# Tuning a minibinder against an Amborella protein

The target is the bifunctional inhibitor/plant lipid transfer protein/seed storage helical domain-containing protein from Amborella trichopoda.

Target sequence: MKIPYFSVLLSFVLLVSSGLPSANGACDISTLTPCGSAFYNSQPPTPTCCSRLLDQQSCYCQYLKDPRYSGIINSPNGKSILRACKVPIPRC

Starting binder sequence: SKSKEVEEFIQELENILQNNVEKVDNKTLQKLVKKVKKVLKEAGKLTEEAEEALEILEKLAKKAKNPEFIKFVIAMLIALLEKA

Predicted starting complex, target first:
């Protein structure tokens, strides 16, 4: 019957969608805007900035490969903020 | 699925970031932030989160003097347009 494999296909699609929160957990570097003052002046990052950096830590390899973003992540100020927030820098 | 206007503005910001960032002064940067807000609003994509980010960037743009910081602001503007 067609219903059994349709249910299997639908379940697989739902699992892929639920297990891939691209719409909600997608990499979005604009969430790092609260880090701007710490990035600019080497001031201690705010708790909001550090929380955003921790949330995005799986995204850093993607950012490092993008020439629009790599320069801010690799900068002296960018590295200083990551160290201050105790965010591990993944090796790409 | 981005409008032509959004895609053209992303390309403009990318060109500035690659080629002209040292020529961007605070006044130009403030105009770029305001233009992103206008473009997102006209596209119906100015979410509460985007508006909050743009408020931060407006304040930062008034103080921007070094290329690293100007690059940060422009990168955030590109990211806001990309997610629209």
């Amino acid at each position: 019957m067609k219903i059994p494999y349709f249910s299997v296909l639908l379940s697989f699609v739902l699992l892929v969608s639920s297990g891939l929160p691209s719409a909600n957990g997608a990499c979005d570097i604009s969430t790092l805007t609260p880090c701007g003052s710490a990035f600019y002046n080497s001031q201690p990052p705010t708790p909001t900035c550090c929380s955003r950096l921790l949330d995005q830590q799986s995204c850093y390899c993607q950012y490092l490969k993008d020439p629009r973003y790599s320069g801010i992540i690799n900068s002296p100020n960018g590295k200083s903020i990551l160290r201050a927030c105790k965010v591990p820098i993944p090796r790409c | 699925s981005k409008s032509k206007e959004v895609e053209e503005f992303i390309q403009e910001l990318e060109n500035i970031l690659q080629n002209n960032v040292e020529k961007v002064d605070n006044k130009t940067l403030q105009k770029l932030v305001k233009k992103v807000k206008k473009v997102l609003k006209e596209a119906g994509k100015l979410t509460e989160e985007a508006e909050e980010a743009l408020e931060i960037l407006e304040k930062l743009a008034k103080k921007a003097k070094n290329p690293e910081f100007i690059k940060f602001v422009i990168a955030m503007l590109i990211a806001l347009l990309e997610k629209a």

All structures and outcomes here are computed by a prediction model, not measured, so real binding may differ.

## 1. F72Y/A79M

Q: What happens with F72Y/A79M, which enlarges two side chains on the binder's helix 4?

A: The variant is predicted to bind far worse. In the starting design, F72 rests against target T33, G36, F39 and I72, and A79 against target S30 and Y69. Afterward, the binder cannot be placed reliably on the target. Crowding is plausible, but either substitution could be responsible.

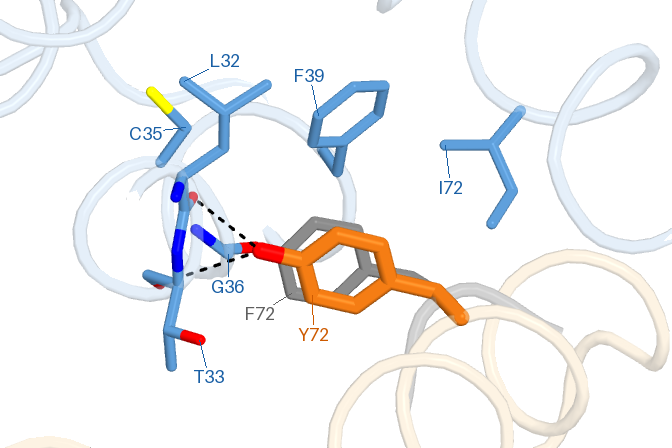
F72Y, with the old side chain gray, the new one orange and target residues, including T33, G36, F39 and I72, blue. Each close-up shows one of several predicted models, with close polar atoms joined by dashes; the text goes by what most predictions agree on, which may be fewer bonds.

## 2. F72V/I78L

Q: How does helix 4 respond to F72V/I78L?

A: Predicted binding is far worse. Valine still reaches target F39 and I72 but loses T33 and G36, while binder E68 lets go of target S75 and N77. L78 keeps the contact with target R68, making the missing aromatic ring the likelier cause.

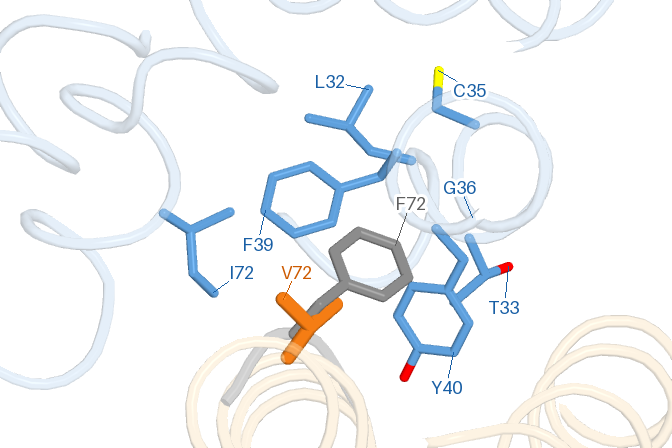
F72V beside target T33, G36, F39 and I72.

## 3. E68A/A79V

Q: What about E68A/A79V, toward opposite ends of helix 4?

A: This pair is also predicted to bind far worse. A68 touches target Y40, giving up the glutamate's contact with S75 and hydrogen bond to N77. V79 adds target I29, but binder A53 and M76 both lose target T33. The branched valine may shift the helix, though its effect is not isolated.

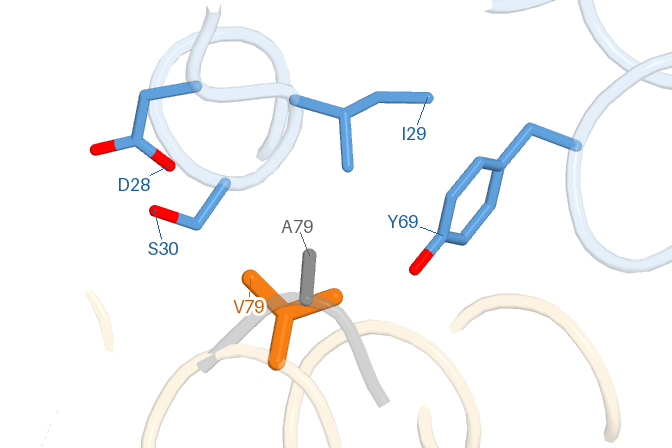
A79V among target D28, I29, S30 and Y69.

## 4. I56E/F69M

Q: What does I56E/F69M do across helices 3 and 4?

A: Predicted binding is about the same, and the starting sequence remains the working design. I56 lies against target T33, whereas glutamate only grazes that area. M69 keeps target Y40 and trades F39 for N41. Neither original side chain appears essential.

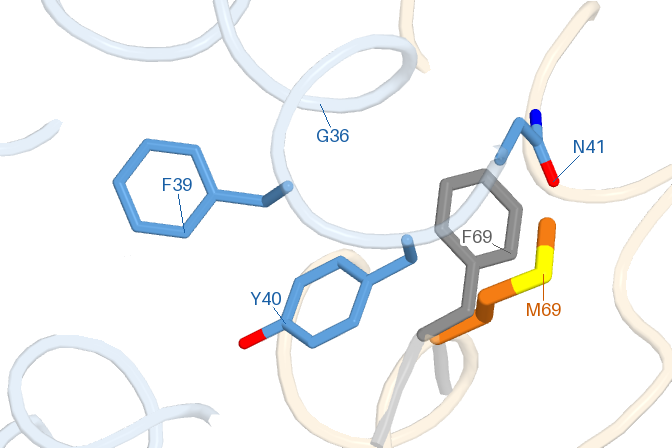
F69M near target F39, Y40 and N41.

## 5. M76Q/A79S

Q: How does M76Q/A79S fare, with two polar groups added to helix 4?

A: It is predicted to bind far worse. Q76 hydrogen-bonds to target T33 and the I29 backbone, and S79 to target D28 and the S30 backbone. However, methionine's packing against target I29, S30 and T33 is gone. Polar groups must shed water to enter an interface, and the new bonds may not repay that cost.

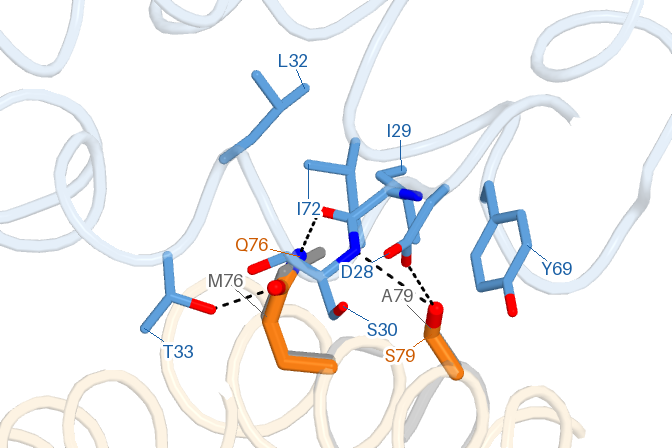
M76Q/A79S with target D28, I29, S30 and T33.

## 6. A79G

Q: What follows when A79G removes a methyl group from helix 4?

A: The variant is predicted to bind better and becomes the working design. Glycine only brushes target S30 and Y69, where alanine made firmer contact, but its neighbors gain: binder M76 reaches target L32, and binder I78 reaches target Y69. Although glycine usually destabilizes helices, here it may let the surfaces settle closer. That fits the poor predictions for the pairs containing methionine, valine or serine at 79.

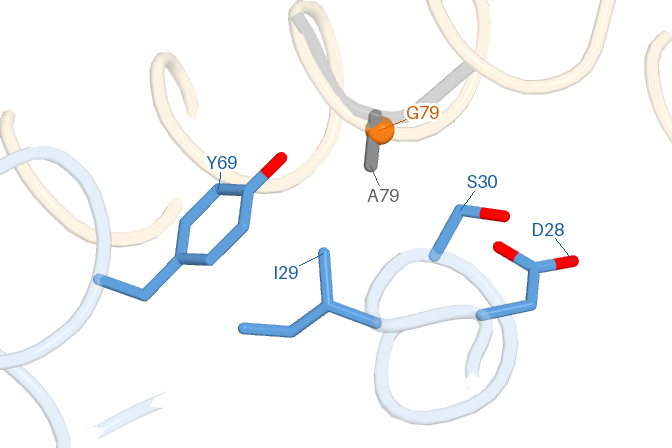
A79G facing target D28, I29, S30 and Y69.

## 7. L17I

Q: Does side-chain branching matter in L17I, on helix 1?

A: Predicted binding barely changes, so leucine stays. Both isomers lean on target R68, and an added contact between binder Q18 and target P67 brings no clear benefit.

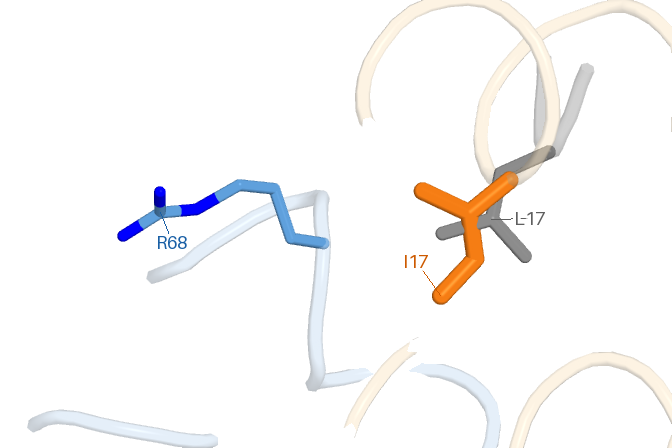
L17I next to target R68.

## 8. F72N

Q: What is the effect of F72N alone, on helix 4?

A: The design is predicted to bind far worse. Phenylalanine spans target T33, G36, F39 and I72, while the small, polar asparagine scarcely reaches the last two. This single substitution shows that position 72 matters, probably because its ring covers a largely nonpolar patch.

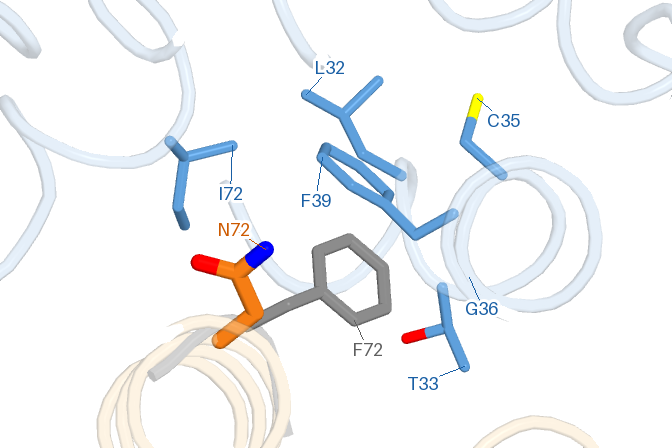
F72N opposite target T33, G36, F39 and I72.

## 9. L17Q/F72L

Q: How does L17Q/F72L, on helices 1 and 4, compare?

A: Predicted binding is again far worse. Q17 stays against target R68 and adds a hydrogen bond to its backbone. L72, like valine earlier, holds target F39 and I72 but misses T33 and G36, and binder I78 loses target Y69. Hydrophobicity alone seems insufficient at 72, although Q17 may contribute.

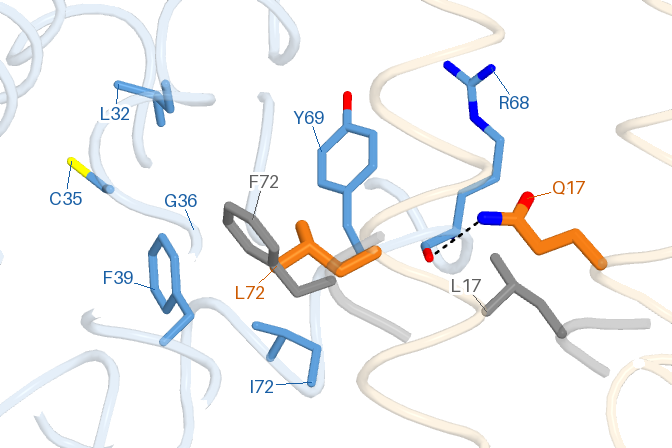
L17Q/F72L with target F39, R68, Y69 and I72.

## 10. I78D

Q: What happens when I78D puts a negative charge on helix 4?

A: The variant is predicted to bind far worse. Aspartate forms a salt bridge with target R68 and a hydrogen bond with target Y69, replacing isoleucine's packing against both. Binder F72 also loses target I72. Nonpolar contact with the arginine and tyrosine appears more valuable here than pairing with their polar tips.

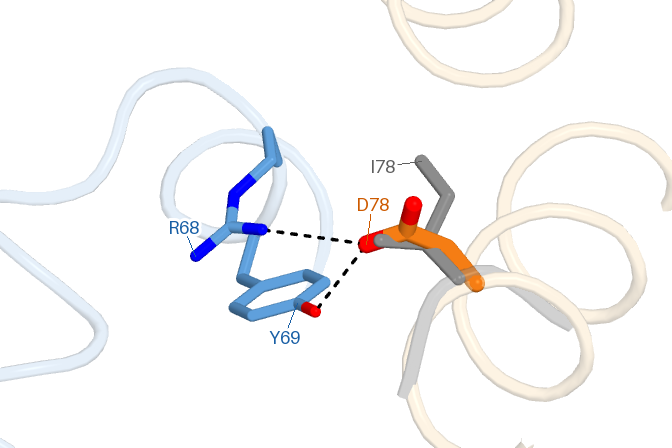
I78D beside target R68 and Y69.

## 11. E14D/K63R

Q: E14D/K63R preserves the charges on helices 1 and 3, so what does it do?

A: It is predicted to bind worse. The shorter D14 still touches target R68 but loses the salt bridge, while R63 meets target Y40 just as lysine does. Binder F72 also slips off target I72. The lost salt bridge is a plausible cause, since charge pairing depends on reach.

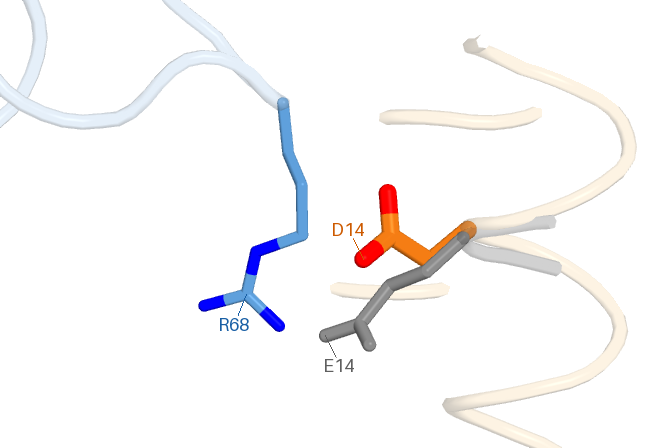
E14D alongside target R68.

## 12. L60N/K63Y

Q: How does helix 3 take L60N/K63Y?

A: Predicted binding stays about level, and neither substitution is kept. L60 sits against target G36, whereas N60 only skims G36 and Y40. Y63 has no stable contact in place of lysine's with target Y40. These contacts seem dispensable in this working design.

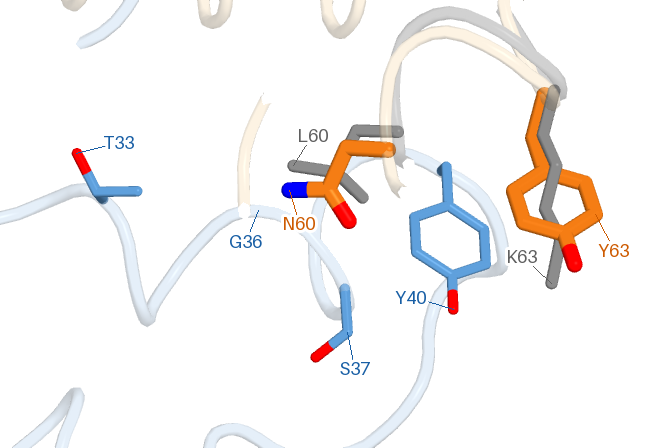
L60N/K63Y near target G36, S37 and Y40.

## 13. K63Y

Q: And K63Y by itself?

A: It is predicted to bind about as well, so lysine remains. With L60 present, tyrosine does lie against target Y40, but the ring offers no evident advantage over lysine's long chain.

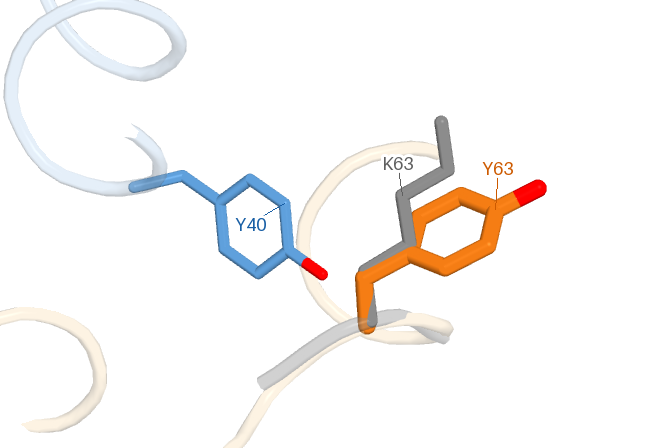
K63Y next to target Y40.

## 14. F69Y

Q: What does F69Y, an extra hydroxyl on helix 4, change?

A: There is little difference in predicted binding, and the working design stands. The binder's new tyrosine keeps target Y40 and adds F39, showing that an extra contact need not improve a prediction.

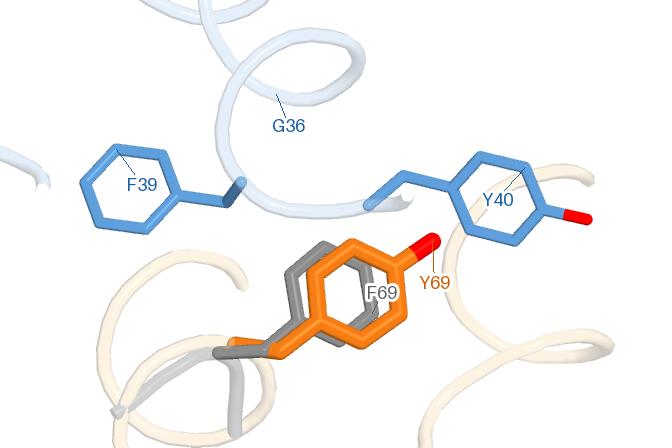
F69Y with target G36, F39 and Y40.

## 15. Q18F/F69H

Q: What comes of Q18F/F69H, on helices 1 and 4?

A: This variant is predicted to bind better, and both substitutions join A79G in the working design. Q18 has no lasting target contact, but F18 lies against target P67 and R68. H69 retains target Y40, which binder L60 now engages through packing and a backbone hydrogen bond, while binder F72 loses target T33. The new ring on the target loop is an attractive explanation, but neither substitution is tested alone.

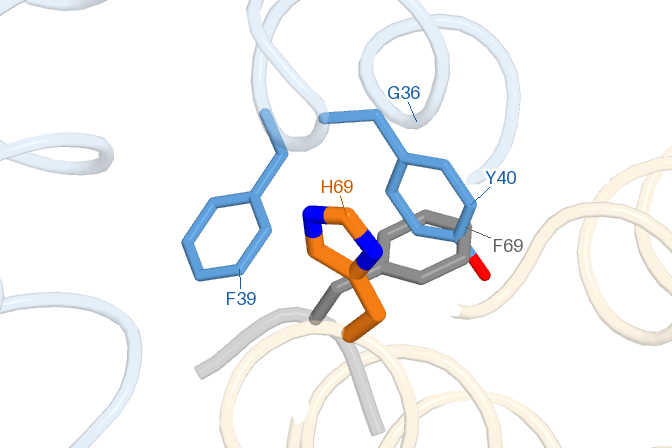
F69H beside target G36, F39 and Y40.

## 16. L60N

Q: How does L60N, on helix 3, behave in this background?

A: Now it is predicted to bind worse. Asparagine touches target Y40 but loses G36 and the backbone hydrogen bond to Y40, although binder H69 gains one. Binder I56 also loses target P34. L60N was tolerated alongside K63Y, so leucine may matter more once it spans both G36 and Y40.

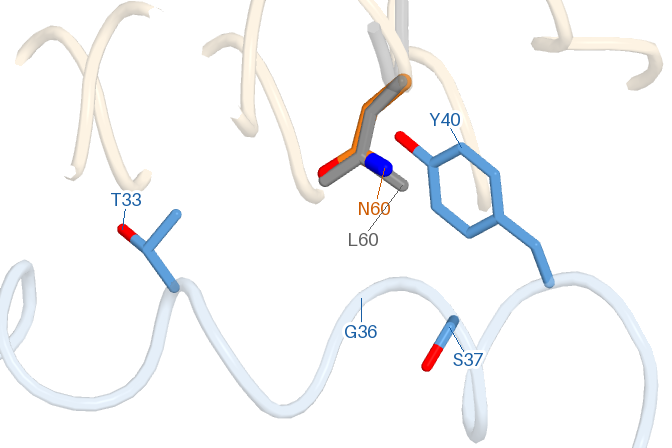
L60N among target T33, G36, S37 and Y40.

## 17. E14V/L60Q

Q: What about E14V/L60Q, on helices 1 and 3?

A: Worse binding is predicted. V14 touches target R68 but cannot form a salt bridge. Q60 keeps target G36 and Y40, exchanging the hydrogen bond to Y40 for one to the T33 backbone. Binder I56 again loses target P34. Either substitution could account for the decline.

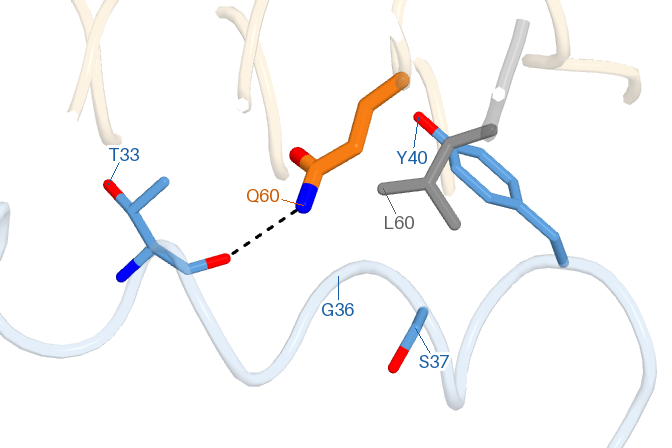
L60Q facing target T33, G36, S37 and Y40.

## 18. I56L

Q: Does I56L make a difference on helix 3?

A: Predicted binding is essentially unchanged, and isoleucine stays. Both side chains cover target T33 and P34, consistent with their similar size and nonpolar character.

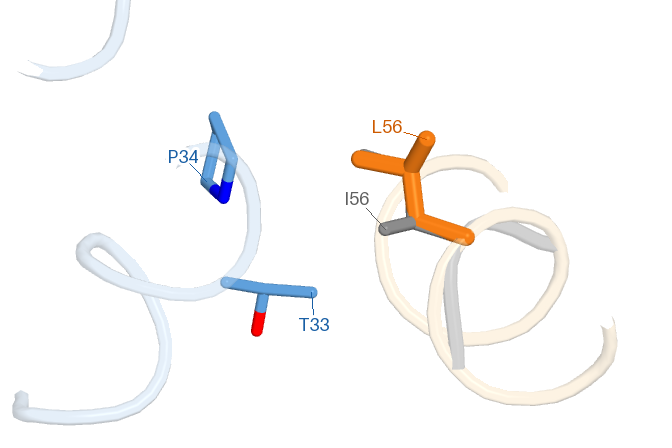
I56L against target T33 and P34.

## What this target wants from a binder

The best design carries Q18F/F69H/A79G and is predicted to bind far better than the start, with a confidently modelled interface.

Final binder sequence: SKSKEVEEFIQELENILFNNVEKVDNKTLQKLVKKVKKVLKEAGKLTEEAEEALEILEKLAKKAKNPEHIKFVIAMLIGLLEKA

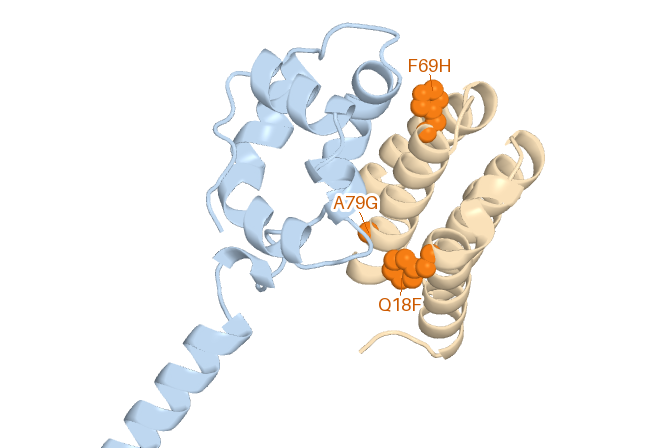
The final complex, with the target pale blue, the binder pale orange and side chains that differ from the start as orange spheres.

The predictions favor a nonpolar center on binder helix 4: phenylalanine at 72 against target G36, F39 and I72, methionine at 76 against target I29, S30, L32 and T33, and isoleucine at 78 against target R68 and Y69. Glycine is preferred at 79, apparently because it makes room for its neighbors.

Around that center, they favor surrounding target R68 with nonpolar side chains at binder 17 and 18 and salt bridges from E14 and E82, though 82 is never varied. Near target Y40, leucine suits binder position 60 once F18 and H69 are present as a pair. Binder positions 56, 63 and 69 are more forgiving.

The predictions argue against replacing F72, enlarging 79, or shortening or neutralizing E14. They also disfavor variants that trade packing at 76 or 78 for polar contacts, even when new hydrogen bonds or salt bridges form.